Interviewer: What are the two chains we begin with?

Designer: The target is a cupin domain-containing protein from Alphaproteobacteria, and the sequence may be only one domain of it. The binder is a nanobody of 115 residues. Both are numbered straight along the chains shown here, not by an antibody scheme.

Target sequence: MSAHFRATAAIVFALSASAAVAQDKGYPLKTLLSARQSVVGEPLKYPATGDARVTAAIITLAPGASTIEHEHGVPLFAYMLDGELTVDYGARGKRVYKKGDAFMEAMAVPHAGTNTGNVPVRILAVYMGADGAKNTIPTGQ

Starting nanobody: QVQLVESGGGLVQAGGSLRLSCAASGFTSSPRVMAWYRQAPGKEREWVAAIYITFGLIKYADSVKGRFTISRDNAKNTVYLQMNSLKPEDTAVYYCYVAYRGSYWGQGTQVTVSA

The two are predicted to dock like this:
Amino acid sequence: MSAHFRATAAIVFALSASAAVAQDKGYPLKTLLSARQSVVGEPLKYPATGDARVTAAIITLAPGASTIEHEHGVPLFAYMLDGELTVDYGARGKRVYKKGDAFMEAMAVPHAGTNTGNVPVRILAVYMGADGAKNTIPTGQ
Amino acid sequence: QVQLVESGGGLVQAGGSLRLSCAASGFTSSPRVMAWYRQAPGKEREWVAAIYITFGLIKYADSVKGRFTISRDNAKNTVYLQMNSLKPEDTAVYYCYVAYRGSYWGQGTQVTVSA
């Protein structure tokens, strides 16, 4: 089994992006994200205290508009519904997210999201929070 | 405190040119974005052009590309919008926008393009 992986490794990576996994499991799904870390390498950890409180929201940014600089006190799943978002993670660099991208946003690393595209940005944001935990923490005051 | 003061609006004939200015003050560090938006009567406000200072990018809405130029005077902390080949469809109130810590808007300046 392992012998053919060494020979075809360079060819096979292009095929792993397809949804070939979904048909064999009897519960058809397409995985958008499965992660243990944020986009900047922070380990993900659900709040240890307080009753769970999930908040799902749509974030909308007009072209040219930007969020405030901020952190998140809880894990944040983000899915790009529309547009192009550029996020500056300071010393950790910048990343560009486009329609269909899913990611676990930075938590304790300050960041700001900017619409660098020509159409509105729309983001499904799911804060995996708890009572007493802060979803968004402004920084850079 | 952050202040944005637009100027340069007015009445101009189709095919003409106009230059808008936005003097920005009250920043202790560089803003992240400077941009122009516009709003025609009965329509939603729309983006026109932006300088993404932190990313070193300049972008334009498709409707103005090739006719409008956004620029910045670092010495005066001022952003400009040079509007050439104006059309009646460009008639709107033009707003300066700055992303710094938060989002800041100017008062708007009227541009009217007559046939």

Interviewer: Where does the nanobody sit, and how do you know?

Designer: Nothing here is measured: a computational model predicts each interface and scores it, and every change in binding is read from those scores. The site combines a target loop, Ala62 to Ile68, with strand residues Glu84, Thr86, Asp88, Lys94 and Thr114, plus the nearby Thr116, Asn118 and Gln141. In the starting design, the binder's Arg32 (CDR1) hydrogen-bonds to the target's Ser66. Its CDR2 supplies Tyr52, Phe55 and Lys59, the last in a salt bridge with the target's Glu84. Its CDR3 supplies Tyr97 and Arg101, and framework residues Tyr37 and Trp47 reach the target's Pro63 region.

Interviewer: Take CDR2 first. What does the mutation Phe55Leu do?

Designer: It is predicted to be damaging. Phe55 packs against the target's Thr86, Asp88, Lys94, Thr114 and Thr116, while Leu55 keeps only Thr86 and Lys94. The smaller side chain probably covers less surface. Phe55 stays in the working design.

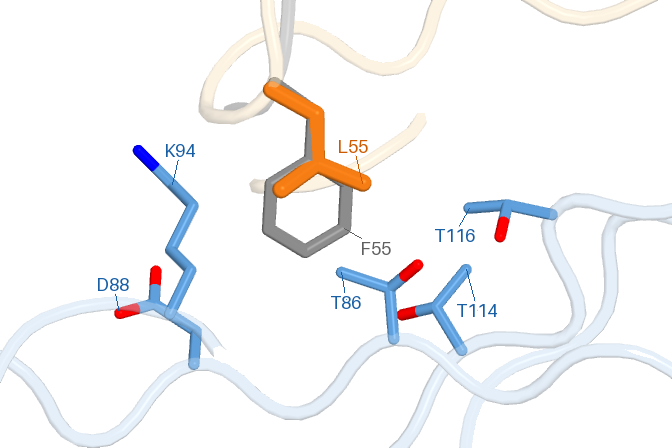
Phe55Leu in close-up, with the old side chain gray, the new one orange and the target's Thr86, Asp88, Lys94, Thr114 and Thr116 blue. Throughout, dashed lines are the polar contacts of just the one model drawn; some don't hold up in repeat predictions, and the text doesn't count them.

Interviewer: And Phe55Leu again, now within Val33Thr/Phe55Leu/Ala99Ser/Ser103Asp?

Designer: This design is a better predicted binder, and all four mutations carry forward. Thr33 hydrogen-bonds to the backbone of the target's Gly64, where Val33 has only marginal contact. Ser99 gains packing on Ala65 and a hydrogen bond to the backbone of Ser66. Leu55 now reaches Thr114 as well as Thr86 and Lys94. The pose also shifts, costing Arg32 its hydrogen bonds, so the gain can't be credited to any single mutation. The new polar contacts may contribute.

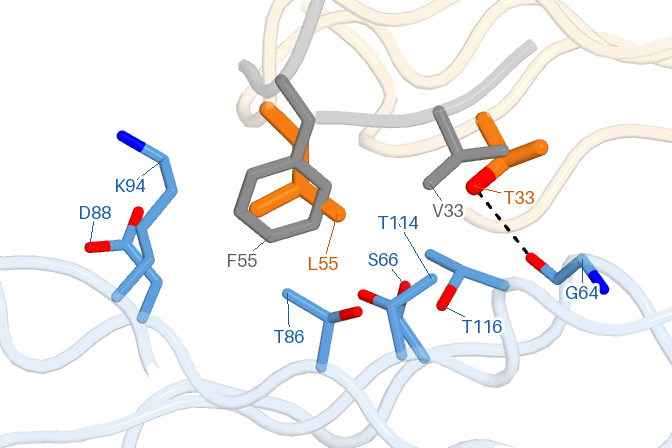
Phe55Leu and Val33Thr in close-up, with the target's Gly64, Ser66, Thr86, Asp88, Lys94, Thr114 and Thr116.

Interviewer: In CDR3, what about Tyr97Phe on that design?

Designer: Predicted binding is improved, so Phe97 joins the working design. Tyr97 packs on the target's Gly64 and Ala65 and hydrogen-bonds to the backbone of Ala65. Phe97 gives up that bond but keeps the packing, and the binder's Tyr37 gains packing on Pro63. The less polar ring perhaps suits this spot better.

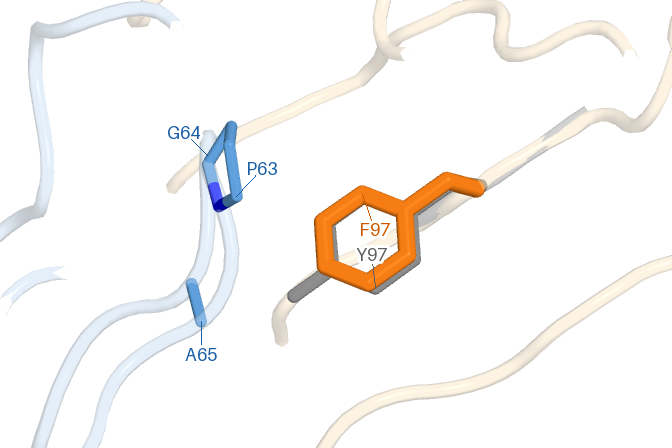
Tyr97Phe in close-up, beside the target's Pro63, Gly64 and Ala65.

Interviewer: Next, Gly56Asn in CDR2?

Designer: Predicted binding is essentially unchanged. Neither Gly56 nor Asn56 makes a steady contact with the target, which fits the flat result. Gly56 is kept.

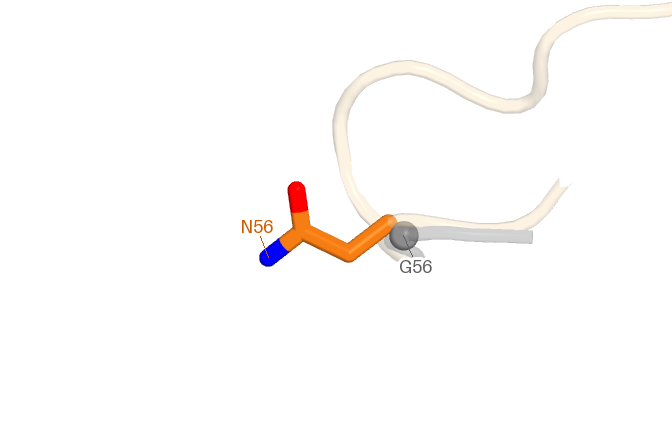
Gly56Asn in close-up, with no target residue near enough to be drawn.

Interviewer: What of Thr33Met/Leu55Thr/Leu57Gln/Phe97Leu?

Designer: A much poorer predicted binder. The model no longer settles on a reliable placement, so there are no new contacts to compare. At stake are Thr33's hydrogen bond to Gly64, Leu55's packing around Thr86 and Lys94, and Phe97's packing on Gly64 and Ala65; Leu57 has no steady target contact. The blame can't be divided among the four. None is kept.

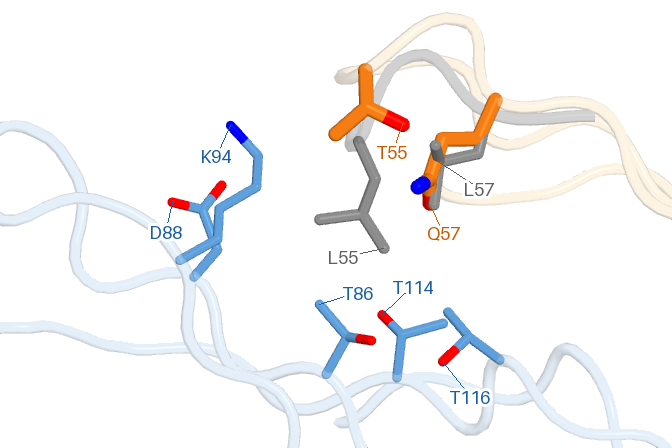
Leu55Thr and Leu57Gln laid onto the earlier design's pose, near the target's Thr86, Asp88, Lys94, Thr114 and Thr116.

Interviewer: And Arg32Ser/Leu57Ile/Phe97Leu/Ser99Asp?

Designer: Predicted to be severely damaging, again without a dependable pose. In the working design Arg32 packs on the target's Ser66, and Ser99 packs on Ala65 and hydrogen-bonds to the backbone of Ser66. The mutations shorten one side chain and add a negative charge at the other, either of which could hurt, but the set doesn't separate them. The working design is unaltered.

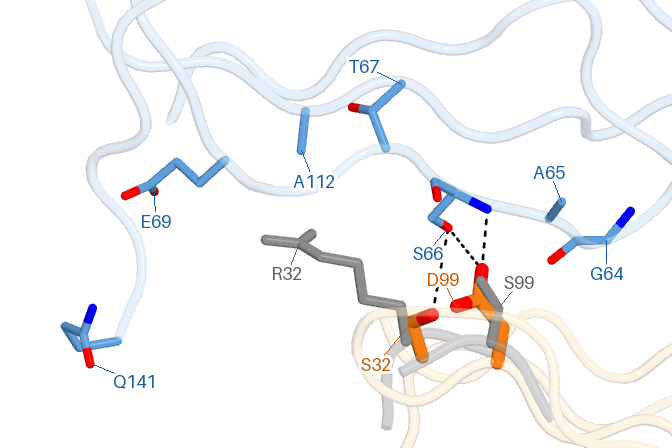
Ser99Asp and Arg32Ser in close-up, with the target's Gly64, Ala65, Ser66, Thr67, Glu69, Ala112 and Gln141.

Interviewer: How does Thr33Val/Tyr52Pro fare?

Designer: Predicted binding is reduced sharply. Val33 can't make the side-chain hydrogen bond that Thr33 gives Gly64, and Pro52 lacks the aromatic ring that Tyr52 packs on the target's Thr114 and Thr116. Both losses are plausible causes, though no trustworthy pose shows which matters more. Thr33 and Tyr52 remain.

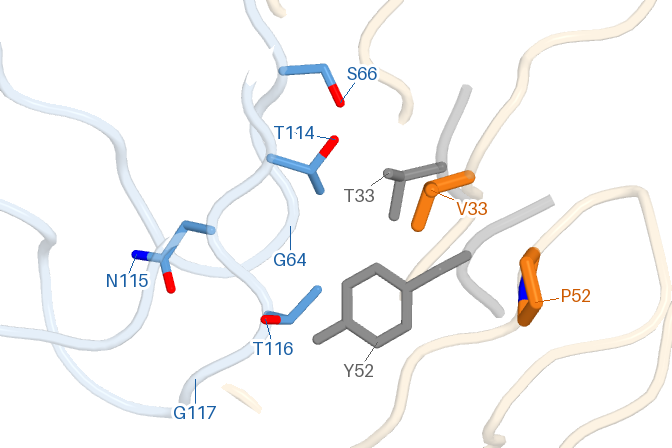
Tyr52Pro and Thr33Val laid onto the earlier design's pose, around the target's Gly64, Ser66, Thr114, Asn115, Thr116 and Gly117.

Interviewer: Tyr52Asp/Leu55Trp/Ser99Leu/Asp103Tyr?

Designer: This one is far poorer in predicted binding, and the complex isn't placed with confidence. Three of the four positions, 52, 55 and 99, pack on the target in the working design; Asp103 sits only at the margin of Ala65 and Ser66. Changing size and polarity at all of them may be too much, but no single culprit emerges. All four are dropped.

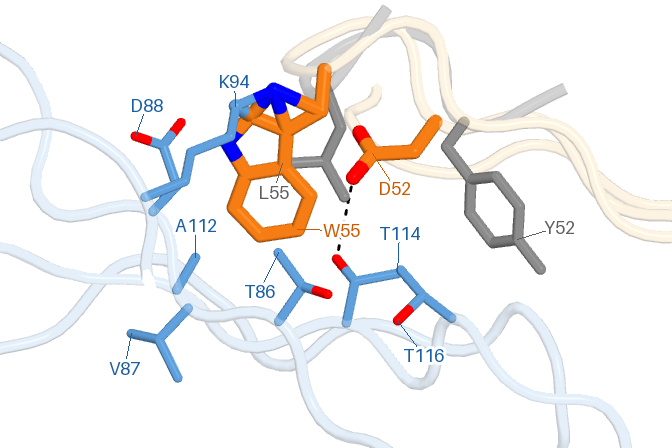
Leu55Trp and Tyr52Asp in close-up, with the target's Thr86, Val87, Asp88, Lys94, Ala112, Thr114 and Thr116.

Interviewer: Then a single mutation, Ser99His?

Designer: Strongly damaging, by prediction. Yet His99 keeps the hydrogen bond to the backbone of Ser66 and packs on both Ala65 and Ser66. What disappears is elsewhere: the binder's Tyr37 and Trp47 lose their packing on the target's Pro63. The bulkier side chain may disturb its surroundings. Ser99 stays.

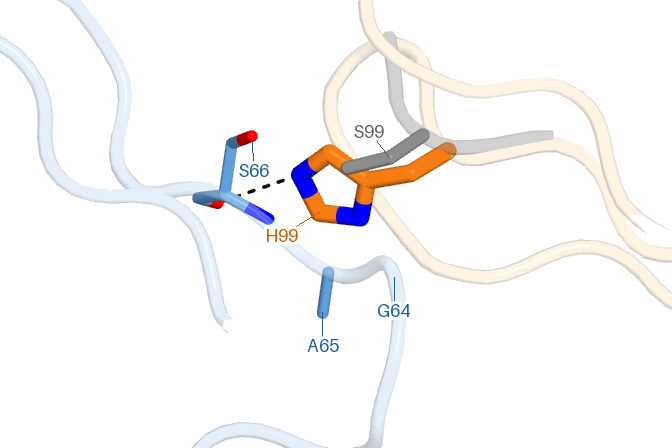
Ser99His in close-up, beside the target's Gly64, Ala65 and Ser66.

Interviewer: Thr33Asp, also alone?

Designer: Predicted binding falls steeply. Thr33 packs on Gly64 and hydrogen-bonds to its backbone; with Asp33 the model finds no convincing pose. Putting a negative charge in place of a neutral side chain at this close contact is a likely problem. The working design keeps Thr33.

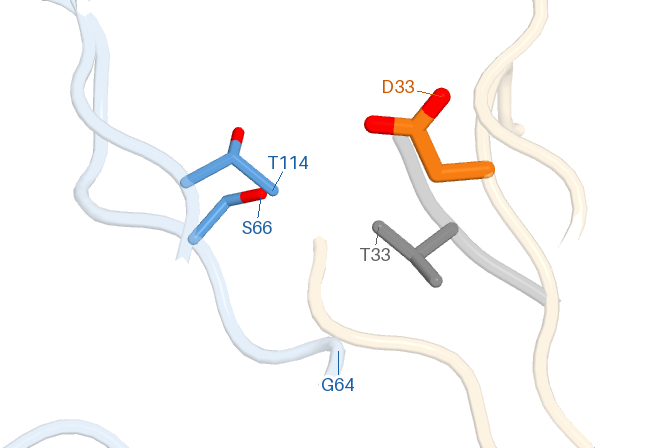
Thr33Asp in close-up, near the target's Gly64, Ser66 and Thr114.

Interviewer: Leu55Lys?

Designer: It makes a far poorer predicted binder. Leu55 packs on the target's Thr86, Asp88, Lys94 and Thr114, and no reliable arrangement replaces that. Lys55 brings a positive charge towards Lys94, which probably outweighs any attraction to Asp88. Leu55 is retained.

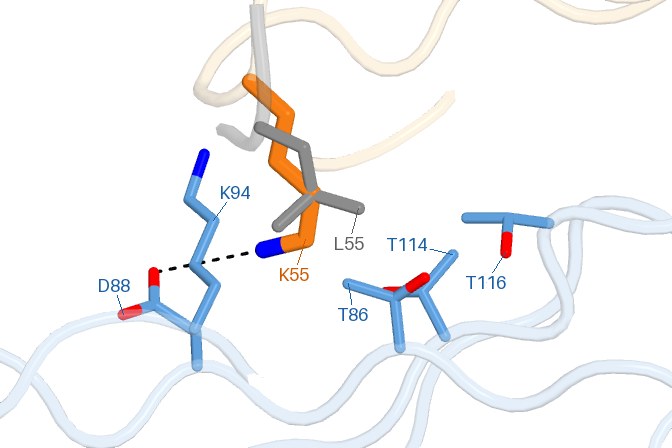
Leu55Lys in close-up, with the target's Thr86, Asp88, Lys94, Thr114 and Thr116.

Interviewer: Ser99Ala, which restores the starting residue?

Designer: The predicted loss is large. Ala99 still packs on Ala65, but the hydrogen bond to the backbone of Ser66 is gone, since alanine has no hydroxyl. That missing bond is the likeliest reason, and Ser99 stays in place.

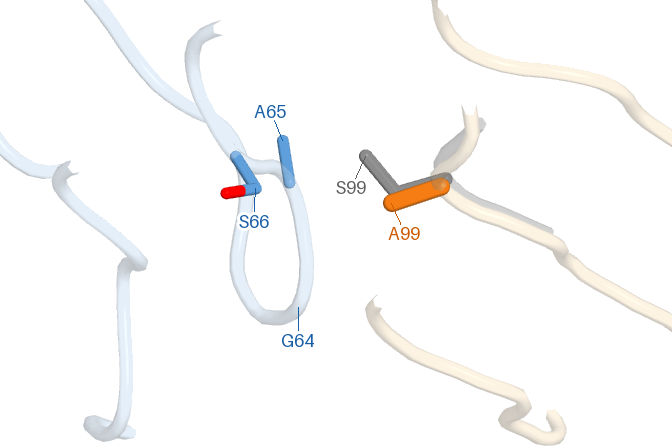
Ser99Ala in close-up, beside the target's Gly64, Ala65 and Ser66.

Interviewer: Tyr52Val/Leu57Gln?

Designer: Greatly reduced predicted binding, with no settled pose. Tyr52 packs on Thr114 and Thr116, whereas Leu57 has no steady target contact. Losing the aromatic ring is therefore the more likely cause, though the pair doesn't prove it. Neither mutation is adopted.

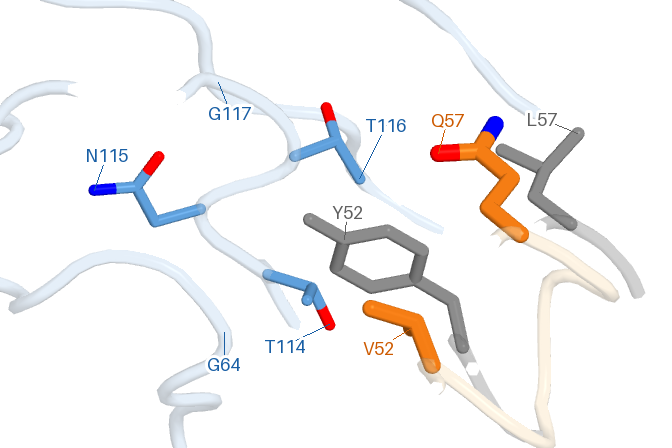
Tyr52Val and Leu57Gln in close-up, near the target's Gly64, Thr114, Asn115, Thr116 and Gly117.

Interviewer: Thr33His/Lys59Asn?

Designer: Also predicted to be highly damaging. Lys59 forms the salt bridge with the target's Glu84 and hydrogen-bonds to the backbone of Thr116; neutral Asn59 can't keep that salt bridge. His33 also replaces the small Thr33 at Gly64, so the two effects are tangled, and the pose is unreliable. Both original residues stay.

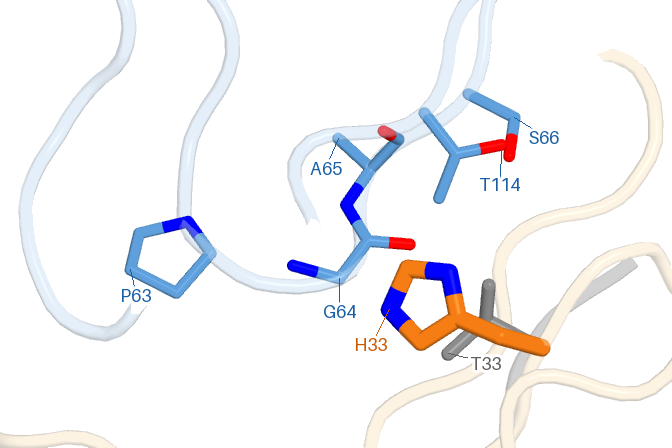
Thr33His laid onto the earlier design's pose, near the target's Pro63, Gly64, Ala65, Ser66 and Thr114.

Interviewer: Thr54Arg/Arg101Ala, then?

Designer: This pair is predicted to be advantageous and enters the working design. Thr54 only grazes the target's Asp88 and Lys94, but Arg54 hydrogen-bonds to the backbone of Gln141. Arg101 has by now only a marginal contact with Ile68, so Ala101 gives up little. The binder's Tyr100 also gains packing on Gln141. Arg54's longer, polar reach probably helps, but the two mutations aren't tested apart.

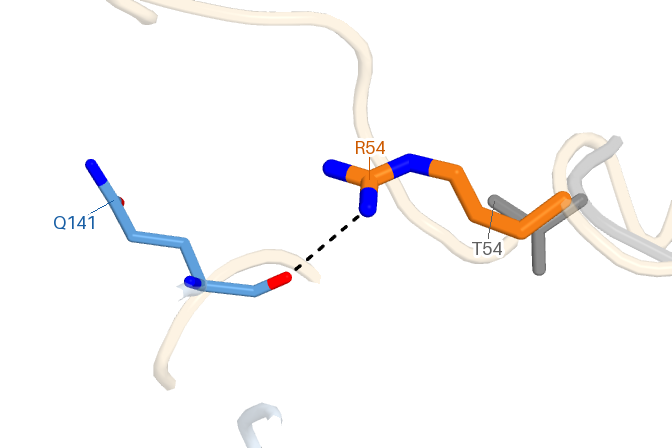
Thr54Arg in close-up, with the target's Gln141.

Interviewer: On that design, Ser29Ile/Tyr52Gly/Phe97Leu/Ser99Gln?

Designer: A drastically poorer predicted binder, with no firm pose. Gly52 removes the side chain that packs on Thr114 and Thr116, Leu97 replaces an aromatic ring, and Gln99 is bulkier than Ser99; Ser29 has only a slight contact with Gln141. Several losses may add up. The working design holds.

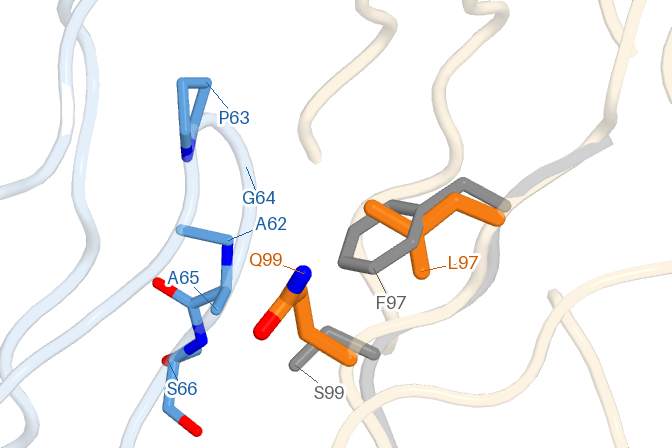
Ser99Gln and Phe97Leu laid onto the earlier design's pose, near the target's Ala62, Pro63, Gly64, Ala65 and Ser66.

Interviewer: And Arg32Ser/Thr33His/Tyr52Thr/Ser99Asn?

Designer: Predicted binding collapses here too, and the placement isn't credible. Arg32 now packs on Ser66 and hydrogen-bonds to the backbones of Thr67 and Gln141, a reach the short Ser32 probably can't match. The other three also replace contacting residues, so the damage is shared out among unknowns. None is carried forward.

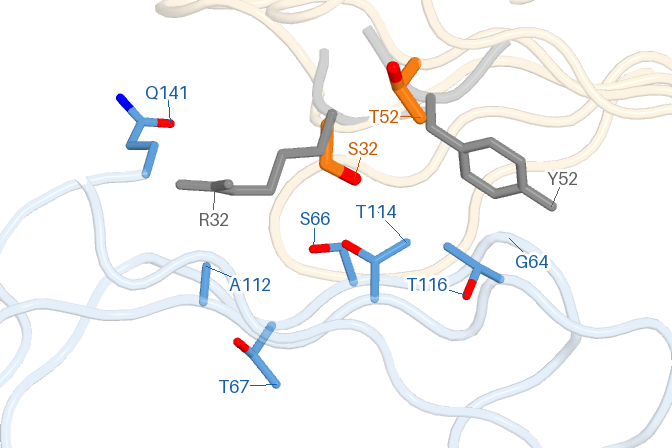
Arg32Ser and Tyr52Thr laid onto the earlier design's pose, with the target's Gly64, Ser66, Thr67, Ala112, Thr114, Thr116 and Gln141.

Interviewer: Which design ends up as the best?

Designer: The one completed by Thr54Arg/Arg101Ala. It also carries Val33Thr, Phe55Leu, Tyr97Phe, Ala99Ser and Ser103Asp, and it is a far better predicted binder than the starting nanobody.

Best design: QVQLVESGGGLVQAGGSLRLSCAASGFTSSPRTMAWYRQAPGKEREWVAAIYIRLGLIKYADSVKGRFTISRDNAKNTVYLQMNSLKPEDTAVYYCFVSYAGDYWGQGTQVTVSA

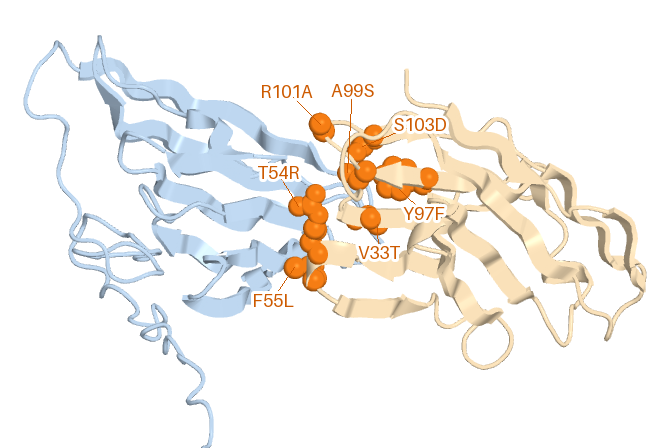
The whole complex, with the target pale blue, the binder pale orange and the side chains that differ from the start shown as orange spheres.

Interviewer: So what does this target want from a binder?

Designer: The predictions favor small, polar side chains against the target's Gly64 to Ser66 loop. Ser99 is the clearest case: alanine and histidine each fail alone, and larger or charged replacements fail in combinations. Thr33 looks similar, with aspartate failing alone and valine, methionine and histidine only in company. Position 97 favors phenylalanine over tyrosine; leucine there appears only in failed groups.

Across the strands, Leu55 suits the final setting, but Phe55 does better in the starting one, so that choice depends on context. Lysine there is best avoided. An aromatic Tyr52 over Thr114 and Thr116, and a positive Lys59 facing Glu84, both look valuable, though their replacements are never tested alone. The same doubt covers long, positive Arg32 and Arg54, which reach the backbone of Gln141. Position 56 seems free to vary, at least to asparagine. Framework residues Tyr37 and Trp47 touch Pro63 but are never mutated, so their worth is only inferred.